The target is a type II toxin-antitoxin system HicB family antitoxin from Streptococcus, and the binder is a nanobody, numbered sequentially along the chain shown.

Target sequence: MVSVEKVYYPAYVIQDSEGGYKAYLPDFGNDCIASSNNLQETVKGAREALHTCIFKHAQQGNKLPKPYTGTPLTTGLLVEIDVWLEPIIDRANMQAVNKNTTAPRWLIRLAEEKGINFSEVLQAALKQELGITNYIPRAIFDDEDSKGE

Starting nanobody: QVQLVESGGGLVQAGDSLRVSCAGSGFFPNLLALGWFRQAPGKEREFVASIDLFGRTKYADSVRGRFTISRDNAESMMYLQMNSLKPEDTAVYYCAATDSGSFGGYSGSSKDYWGQGTQVTVSS

Folding the sequences together gives this model.
């Protein structure tokens, strides 16, 4: 069943000691923050950080936290960031990962001489072994960064 | 330019209570997770308590239930209320602050700030 539900996560933006801005995402910890000298860029960065942290959680198979609803002790700008979870989770599930493997030298040599793409052959062979013939990955995101490879 | 100054240390008897304070300057109340550390003679500095931007607190097991951390951003102050003091609590207590959202483990561009410490001595 395809979910189209939006979820909102808070970002708390405060001015730092040097005049810049930092955005904190209470649900995702210290490694999911944004900073800039410009408030608008800091909020934009917080949105990007939120997407990245959701992506990482999905890659690792981790459950997403419920959005924080408490009142922070310090003053600052509270920004509710909407996100469509399913497209991010779907993209995380389709990301290629490296697998180290070995094969006989003679076989590797022949494959290299013929210009065989090991990644494509591996994927095709895995799909065949799993009986996957009708699977069509959903192309929900325009992922421009993956095209330059 | 964050500066931290501790006060309120002293000599007390076992079982007594004592409150140590940390006065901050600069942008202290708006940006920083705050904490207390202590160092006993001959030992390494150890974590005592912290409070983050959202009021979430953490305590070392040795002080849980006896110590309470709090902050007052309007006055640029942080406090450590220490109840049921034991001789083992004798140490120099350091006020600390960090712009990484929590203490420990964070690398990169985070900045940590330390006070000079205040002596707490608990006699039996």
């Amino acid at each position: 069943m395809v979910s189209v539900e939006k979820v909102y996560y808070p970002a708390y933006v405060i001015q730092d000691s040097e005049g810049g801005y930092k955005a904190y995402l209470p649900d995702f910890g210290n490694d999911c923050i944004a900073s800039s000298n410009n408030l608008q860029e800091t909020v934009k960065g917080a949105r990007e950080a939120l997407h990245t942290c959701i992506f990482k959680h999905a890659q690792q198979g981790n459950k997403l936290p419920k959005p924080y609803t408490g009142t922070p002790l310090t003053t600052g700008l509270l920004v509710e960031i909407d996100v469509w979870l399913e497209p991010i989770i779907d993209r995380a599930n389709m990301q290629a990962v490296n697998k180290n493997t070995t094969a006989p030298r003679w076989l590797i040599r022949l494959a290299e001489e013929k210009g065989i793409n090991f990644s494509e052959v591996l994927q095709a062979a895995l799909k065949q072994e799993l009986g996957i013939t009708n699977y069509i990955p959903r192309a929900i995101f325009d992922d421009e960064d993956s095209k330059g490879e | 330019q964050v500066q931290l100054v501790e006060s309120g240390g002293g000599l007390v008897q076992a079982g007594d209570s004592l409150r140590v304070s940390c006065a901050g300057s600069g942008f202290f109340p708006n940006l920083l997770a705050l904490g207390w550390f202590r160092q006993a003679p001959g030992k390494e500095r150890e974590f005592v308590a912290s409070i983050d931007l959202f009021g979430r607190t953490k305590y070392a097991d040795s002080v849980r239930g006896r110590f309470t951390i709090s902050r007052d951003n309007a006055e640029s102050m942080m406090y450590l209320q220490m109840n049921s003091l034991k001789p083992e609590d004798t140490a120099v207590y350091y006020c600390a602050a960090t712009d990484s959202g929590s203490f420990g483990g964070y690398s990169g561009s985070s900045k940590d700030y330390w006070g000079q410490g205040t002596q707490v001595t608990v006699s039996s």

The structures are computed, and so is every effect on binding: each comes from a structure prediction model's own scoring of the interface, not from a measurement.

Problem: In trial 1, the starting design is the current lead. Its Ser102, in CDR3, rests against the target's Asn30. What happens with S102N, which puts a larger amide side chain in the same place?

Solution: The swap is predicted to be neutral, so the lead stays as it was. The new Asn102 still sits against the target's Asn30 and now hydrogen-bonds to it, while the binder's Arg56 picks up a hydrogen bond to the target's Tyr24. Two polar amides can pair well, but here the extra bonds probably add little to what was already in place.

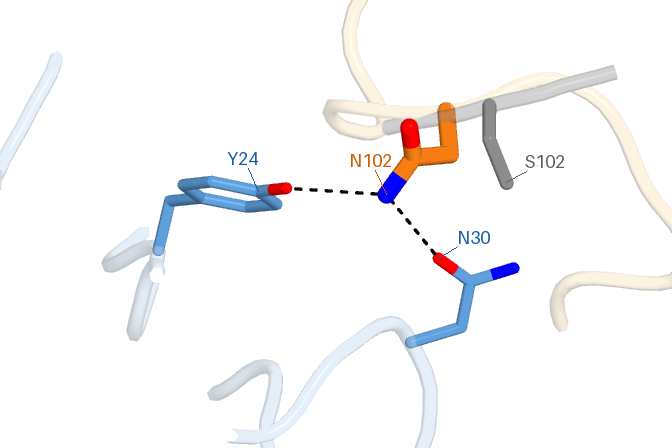
Close-up of S102N near the target's Tyr24 and Asn30, with the old side chain in gray, the new one in orange and the target's residues in blue. Throughout, dashed lines are the polar contacts of just the one model drawn; the text follows the consensus of the predictions, so the two can differ.

Problem: Trial 2 makes three swaps in the current lead, L31R/F54K/D99E. Leu31 in CDR1 touches the target's Ile14 and Asp16. Phe54 in CDR2 lies among Tyr12, Tyr24, Pro26, Tyr68 and Pro72. Asp99 in CDR3 forms a salt bridge with Lys22, and its backbone hydrogen-bonds to Tyr24. Can this surface accept two new positive charges and a longer acid?

Solution: The triple comes out behind in the prediction, and the lead is unchanged. The model doesn't place the variant reliably, so its new contacts can't be described. One likely factor is F54K, since a charged lysine is a poor replacement for an aromatic ring among tyrosines and prolines. The trial can't divide the blame among the three.

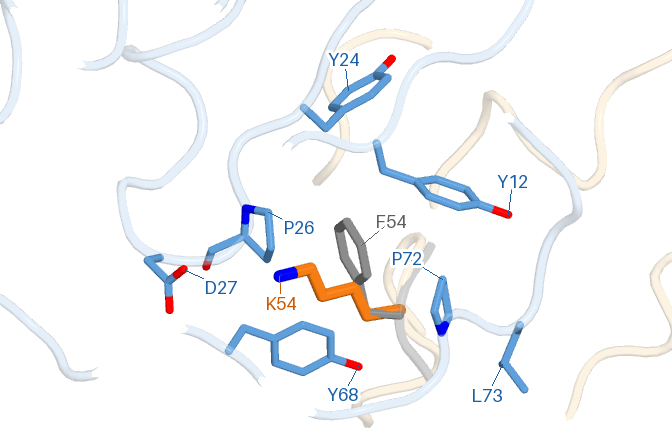
Close-up of F54K, laid onto the earlier design's pose, near the target's Tyr12, Tyr24, Pro26, Tyr68 and Pro72.

Problem: Phe27, in CDR1 of the current lead, lies against the target's Ser17. Trial 3 is F27Y, which keeps the ring and adds a hydroxyl. Does that polar group matter beside a serine?

Solution: Predicted affinity neither rises nor falls noticeably, and Phe27 stays in the lead. Tyr27 makes the same contact with Ser17 and shows no new hydrogen bond. The ring probably does the same job in both versions, with the hydroxyl adding nothing visible here.

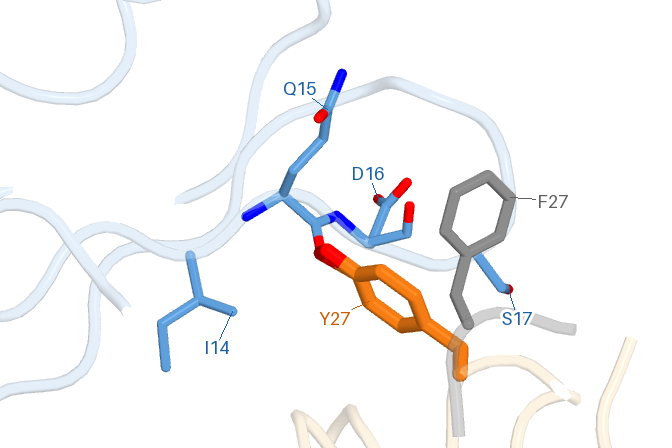
Close-up of F27Y near the target's Asp16 and Ser17.

Problem: Trial 4 combines L53V/G101Y/Y106F. In the current lead, Leu53 in CDR2 touches the target's Ile14, Tyr24 and Thr74, and its backbone hydrogen-bonds to the backbone of Leu73. In CDR3, Gly101 only grazes Tyr24 and Asn30, and Tyr106 comes lightly near Asn30, Asp31 and Ile33. How does the interface respond to a smaller side chain at one position, a much larger one at another and a lost hydroxyl at the third?

Solution: The combination is predicted to bind worse, so none of it is carried forward. With no trustworthy placement for the variant, the new contacts remain unknown. Valine is smaller than leucine and may fill the space at position 53 less well, but the other two swaps could equally be responsible.

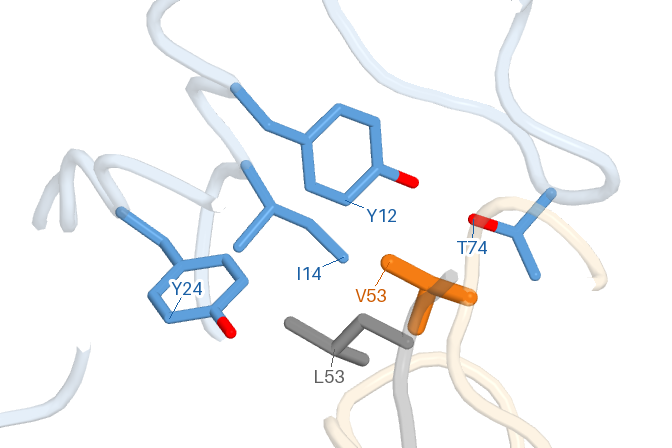
Close-up of L53V near the target's Tyr12, Ile14, Tyr24 and Thr74.

Problem: Trial 5 applies F27Y/G101F/S102N to the current lead. Phe27 sits against the target's Ser17, Gly101 skims Tyr24 and Asn30, and Ser102 rests on Asn30. What does a phenylalanine at 101 do alongside the other two?

Solution: The triple is expected to enhance affinity and becomes the current lead. Phe101 now reaches Tyr24, Pro26, Gly29, Asn30 and Ile33, and its backbone hydrogen-bonds to Asn30. Tyr27 bonds to the backbone of Ser17 as well as touching it, and Asn102 hydrogen-bonds to Asn30. Since F27Y and S102N were each predicted neutral alone, G101F is the likeliest source of the gain, through the broad nonpolar surface of its ring, though the three may also help one another.

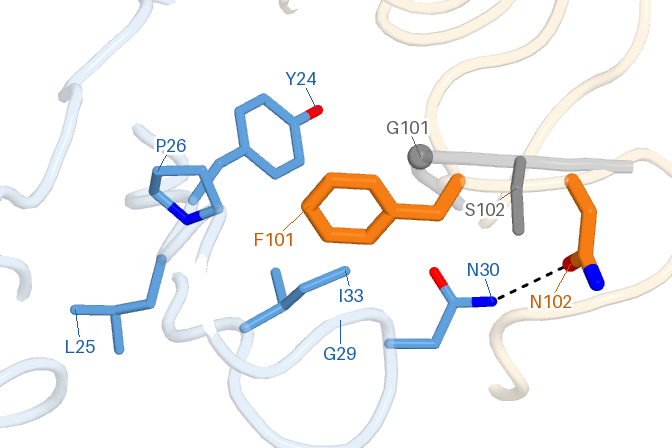
Close-up of G101F and S102N near the target's Tyr24, Pro26, Gly29, Asn30 and Ile33.

Problem: Leu32, in CDR1 of the current lead, lies against the target's Tyr24. Trial 6 is L32M, exchanging a branched nonpolar side chain for a longer, unbranched one. Is there anything to choose between them?

Solution: There is, by a wide margin: the swap is predicted to be strongly beneficial, and Met32 joins the lead. Yet its listed contact is the same as before, with Tyr24. Methionine's flexibility may let it settle better against the aromatic ring, but the contacts alone don't explain so large an effect.

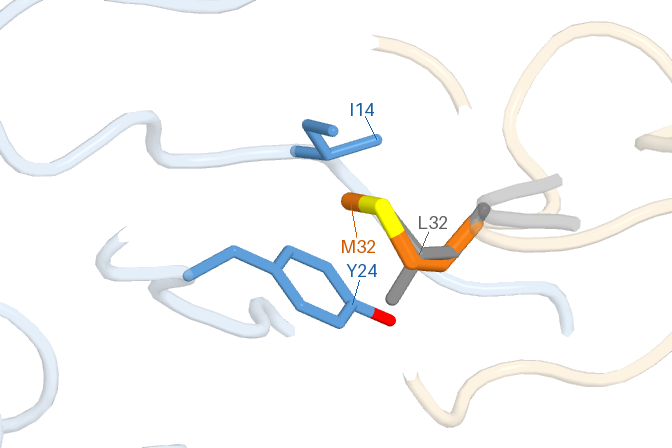
Close-up of L32M near the target's Ile14 and Tyr24.

Problem: Trial 7 tests Y27W/L53A/F101A on the current lead. Tyr27 touches the target's Asp16 and Ser17. Leu53 touches Leu73 and Thr74 and keeps its backbone-to-backbone hydrogen bond with Leu73. Phe101 spans Tyr24, Pro26, Gly29, Asn30 and Ile33, with a backbone hydrogen bond to Asn30. How much depends on these side chains?

Solution: Predicted affinity falls sharply, and the lead keeps all three original residues. The model finds no dependable arrangement for the variant. Alanine at 101 is far too small to cover the surface that phenylalanine did, which probably contributes, but the trial doesn't separate the three swaps.

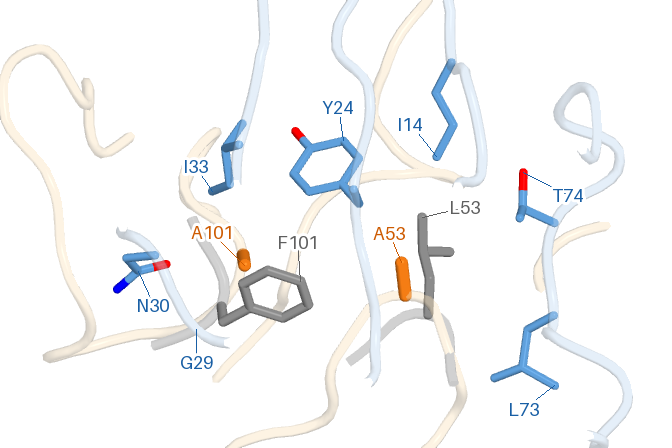
Close-up of L53A and F101A, laid onto the earlier design's pose, near the target's Tyr24, Asn30, Ile33, Leu73 and Thr74.

Problem: Trial 8 pairs L53A with S100R. In the current lead, Leu53 touches the target's Leu73 and Thr74 and shares a backbone-to-backbone hydrogen bond with Leu73, while Ser100 in CDR3 only brushes Asn30 and Ile33. What is the net effect of trimming one side chain and extending another?

Solution: The pair is predicted to be neutral, and neither swap is kept. Ala53 retains the backbone bond and the touch on Thr74 but loses its side-chain contact with Leu73. Arg100 lies against Asn30, and the backbone of the binder's Pro29 gains a hydrogen bond to Thr74. These gains may offset the smaller side chain at 53, so the result doesn't show that L53A is harmless alone.

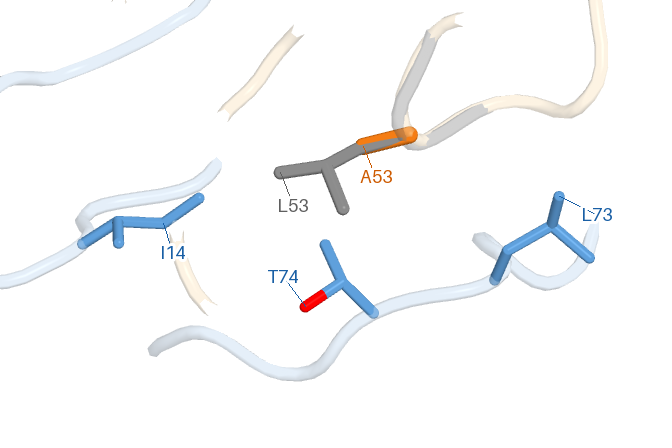
Close-up of L53A near the target's Ile14, Leu73 and Thr74.

Problem: Trial 9 makes the swaps G55V/G104S in the current lead. Gly55, in CDR2, just meets the target's Leu73, and Gly104, in CDR3, has no lasting contact with the target. Does giving each glycine a side chain change anything?

Solution: The pair comes out ahead in the prediction, and both swaps enter the current lead. Val55 now rests against Leu73, a nonpolar match that plausibly helps. Ser104 still has no lasting contact, though its share can't be ruled out. The gain comes despite a loss: the binder's Asn73 no longer hydrogen-bonds to the backbone of Leu73.

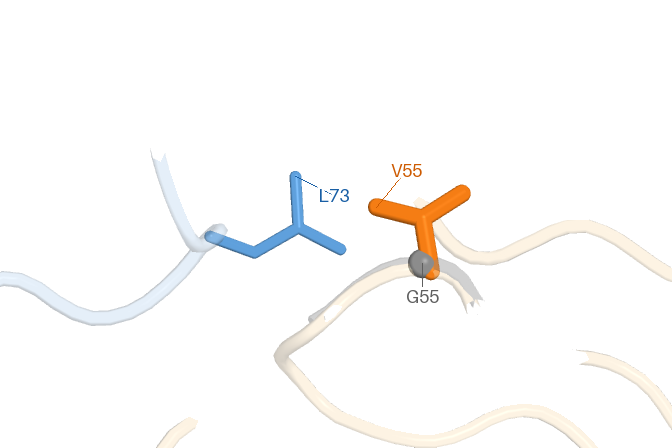
Close-up of G55V near the target's Leu73.

Problem: Trial 10 is Y27F/N30S/Y113R. In the current lead, Tyr27 lies on the target's Asp16 and Ser17. The binder's Asn30, in CDR1, touches Ile14 and hydrogen-bonds to the backbone of Gln15. Tyr113, in CDR3, hydrogen-bonds to Ser17. Can this edge of the interface be rebuilt with these three residues?

Solution: The variant is predicted to bind far worse, and the lead is untouched. Its pose is too uncertain to say which contacts survive. Serine is shorter than asparagine and may not keep both of Asn30's contacts, but the drop belongs to the three swaps together.

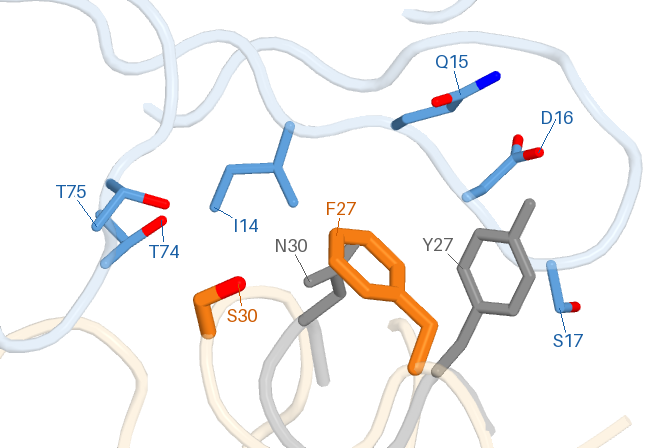
Close-up of Y27F and N30S, laid onto the earlier design's pose, near the target's Ile14, Gln15, Asp16 and Ser17.

Problem: Tyr106, in CDR3, has no lasting contact with the target in the current lead. Trial 11 is Y106S, which removes a large aromatic side chain. Is it missed?

Solution: Apparently not, as the swap is predicted to be neutral. Tyr106 stays in the lead. Ser106 comes only lightly near the target's Asn30. With so little contact before or after, a small effect is what one would expect.

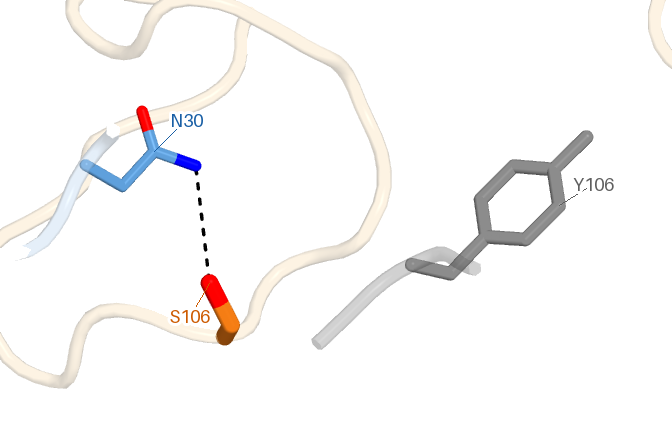
Close-up of Y106S near the target's Asn30, with the old binder laid onto the new pose.

Problem: Trial 12 returns to position 53 with a single swap, L53F. In the current lead, Leu53 touches the target's Thr74 and holds the backbone-to-backbone hydrogen bond with Leu73. Does a larger, aromatic side chain improve on it?

Solution: It is expected to reduce affinity, and Leu53 stays. Phe53 keeps the backbone bond and the contact with Thr74, and even adds one with Ile14. The contacts therefore don't explain the drop. The bulk of the ring may carry a cost that they don't show.

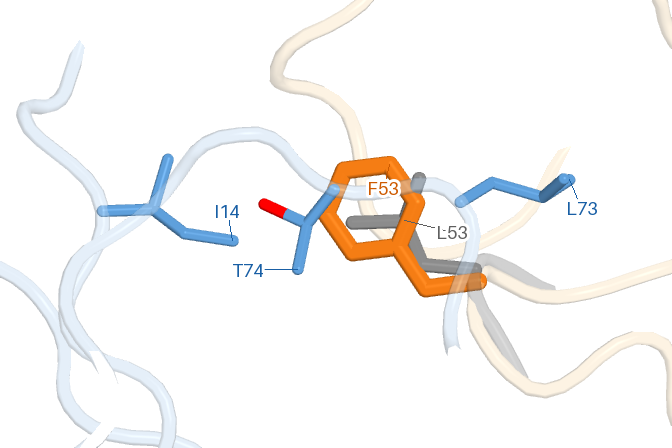
Close-up of L53F near the target's Ile14, Leu73 and Thr74.

Problem: Trial 13 joins P29S to D99E. Pro29, in CDR1 of the current lead, has no lasting contact with the target. Asp99 touches Lys22 and forms a salt bridge with it, and its backbone hydrogen-bonds to Tyr24. Does a longer acid serve as well?

Solution: Predicted affinity is essentially unchanged, and the lead keeps Pro29 and Asp99. Glu99 still touches Lys22 and keeps the backbone bond to Tyr24, but the salt bridge is no longer seen, and the acid now lies near the target's Asp16, which is also negative. Keeping a negative charge beside Lys22 may be enough to balance that.

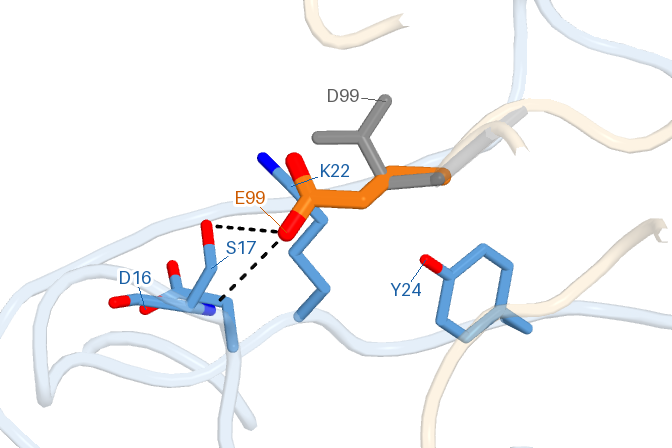
Close-up of D99E near the target's Asp16, Lys22 and Tyr24.

Problem: Trial 14 tries D99E again in the current lead, this time with A33S. Ala33, in CDR1, makes no lasting contact with the target, and Asp99 has its salt bridge with Lys22 and its backbone bond to Tyr24. Does the different partner matter?

Solution: This pair is also predicted to be neutral, and isn't adopted. Ser33 stays out of contact. Glu99 behaves as it did beside P29S, touching Lys22 and keeping the backbone bond, without the salt bridge and with Asp16 close by. The same balance of charges probably applies.

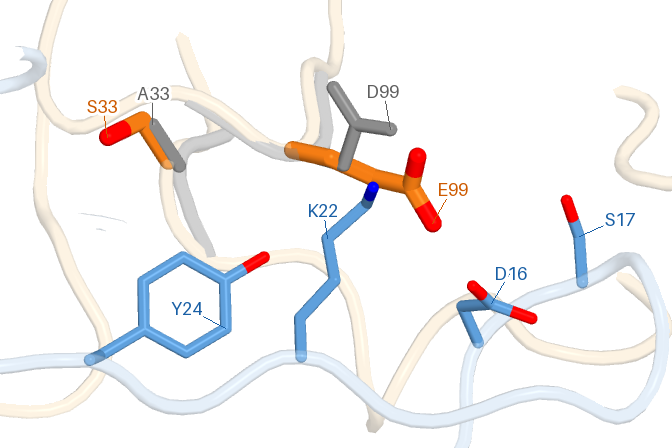
Close-up of D99E and A33S near the target's Asp16, Lys22 and Tyr24.

Problem: Asp112, late in CDR3, has no lasting contact with the target in the current lead. Trial 15 is D112T, which removes a negative charge. Is that charge felt across the interface?

Solution: The prediction shows no meaningful change, and Asp112 remains. Thr112 makes no lasting contact either, which fits a position too remote to have much influence.

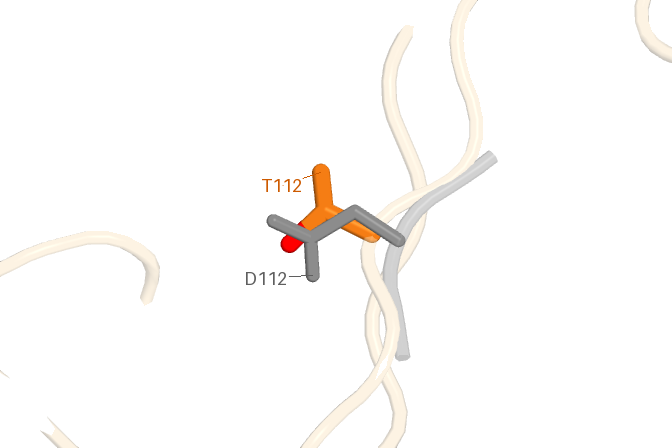
Close-up of D112T, with no target residue near enough to be drawn.

Problem: Trial 16 puts two phenylalanines into the current lead, L53F/D99F. Leu53 touches the target's Thr74 and has its backbone bond with Leu73. Asp99 pairs with Lys22 through its charge and with Tyr24 through its backbone. What if both become aromatic?

Solution: The pair is predicted to be strongly deleterious, and the lead stands. The variant has no pose worth reading in detail. L53F alone was predicted to be worse, but by less, so D99F probably adds harm: phenylalanine has no charge to offer Lys22.

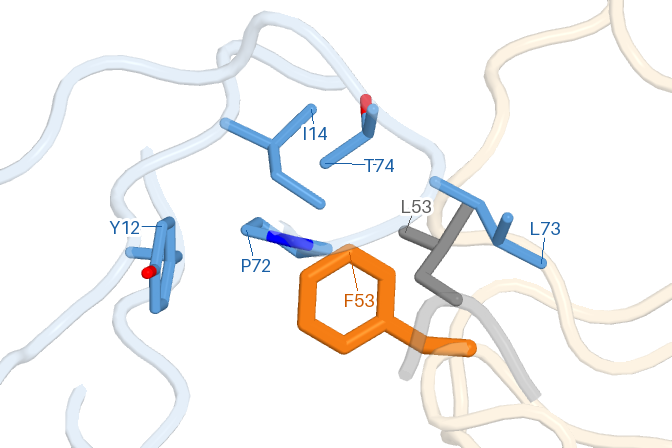
Close-up of L53F near the target's Tyr12, Ile14, Pro72, Leu73 and Thr74.

Problem: Trial 17 is F101G, a single swap. In the current lead, Phe101 touches the target's Tyr24, Pro26, Gly29, Asn30 and Ile33, and its backbone hydrogen-bonds to Asn30. How much of its value lies in the side chain?

Solution: A great deal, it seems, because predicted affinity falls steeply, and Phe101 stays. Gly101 keeps the backbone bond to Asn30 but loses all the side-chain contacts. Met32 gains a touch on Asn30, while Tyr113 loses its hydrogen bond to Ser17. The missing nonpolar ring is the likeliest reason.

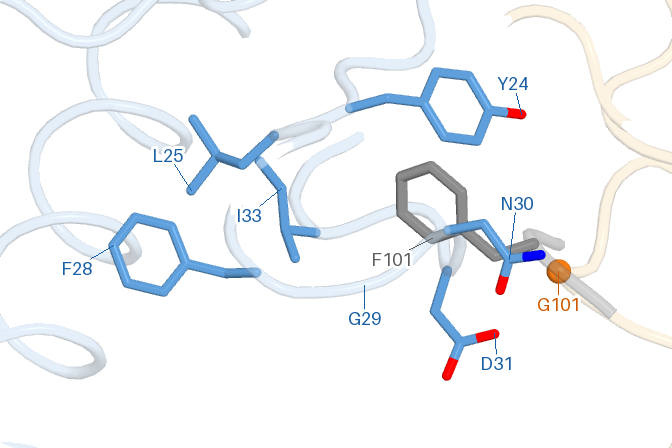
Close-up of F101G near the target's Tyr24, Gly29, Asn30 and Ile33.

The best design overall is the lead set in trial 9, which carries F27Y/L32M/G55V/G101F/S102N/G104S and is predicted to bind far better than the starting nanobody.

Final nanobody: QVQLVESGGGLVQAGDSLRVSCAGSGYFPNLMALGWFRQAPGKEREFVASIDLFVRTKYADSVRGRFTISRDNAESMMYLQMNSLKPEDTAVYYCAATDSFNFSGYSGSSKDYWGQGTQVTVSS

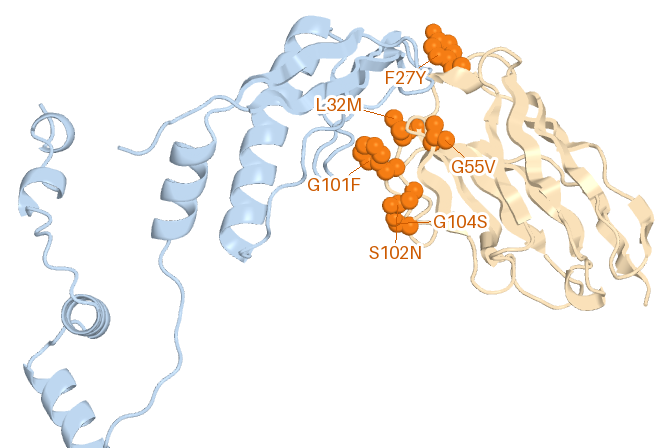
The whole final complex, with the target in pale blue, the binder in pale orange and the side chains that differ from the start as orange spheres.

What does this target want from a binder? Above all, the predictions favor a large aromatic side chain at position 101, set against Tyr24, Pro26, Gly29, Asn30 and Ile33. Phenylalanine there came with a gain, and cutting it back to glycine alone was predicted to be very costly. Position 32 favors methionine over leucine against Tyr24, for reasons the contacts leave open. Position 55 probably favors a modest nonpolar side chain such as valine beside Leu73, although that swap was only tried with G104S.

Position 99 favors an acid facing Lys22. Aspartate forms the salt bridge, glutamate was tolerated in two pairs, and phenylalanine is best avoided, with the caution that it was tried only alongside L53F. At 53, leucine remains the safest choice: phenylalanine is predicted to be worse, and alanine was neutral only beside S100R. Phe54 suits the pocket of Tyr12, Pro26, Tyr68 and Pro72, and a lysine there looks unwise, though it was tested only in a triple.

At 27, phenylalanine and tyrosine looked interchangeable in the starting design. Asn30 and Tyr113 of the binder both make polar contacts worth keeping, since changing them together with Tyr27 was predicted to be very harmful. Asn102 adds a hydrogen bond to the target's Asn30 but had no clear effect alone. Arg56, bonded to the backbone of Pro26, and Lys111, paired with Glu18, were never varied, so their importance is untested. Positions 106 and 112 appear free to change, at least for the swaps tried.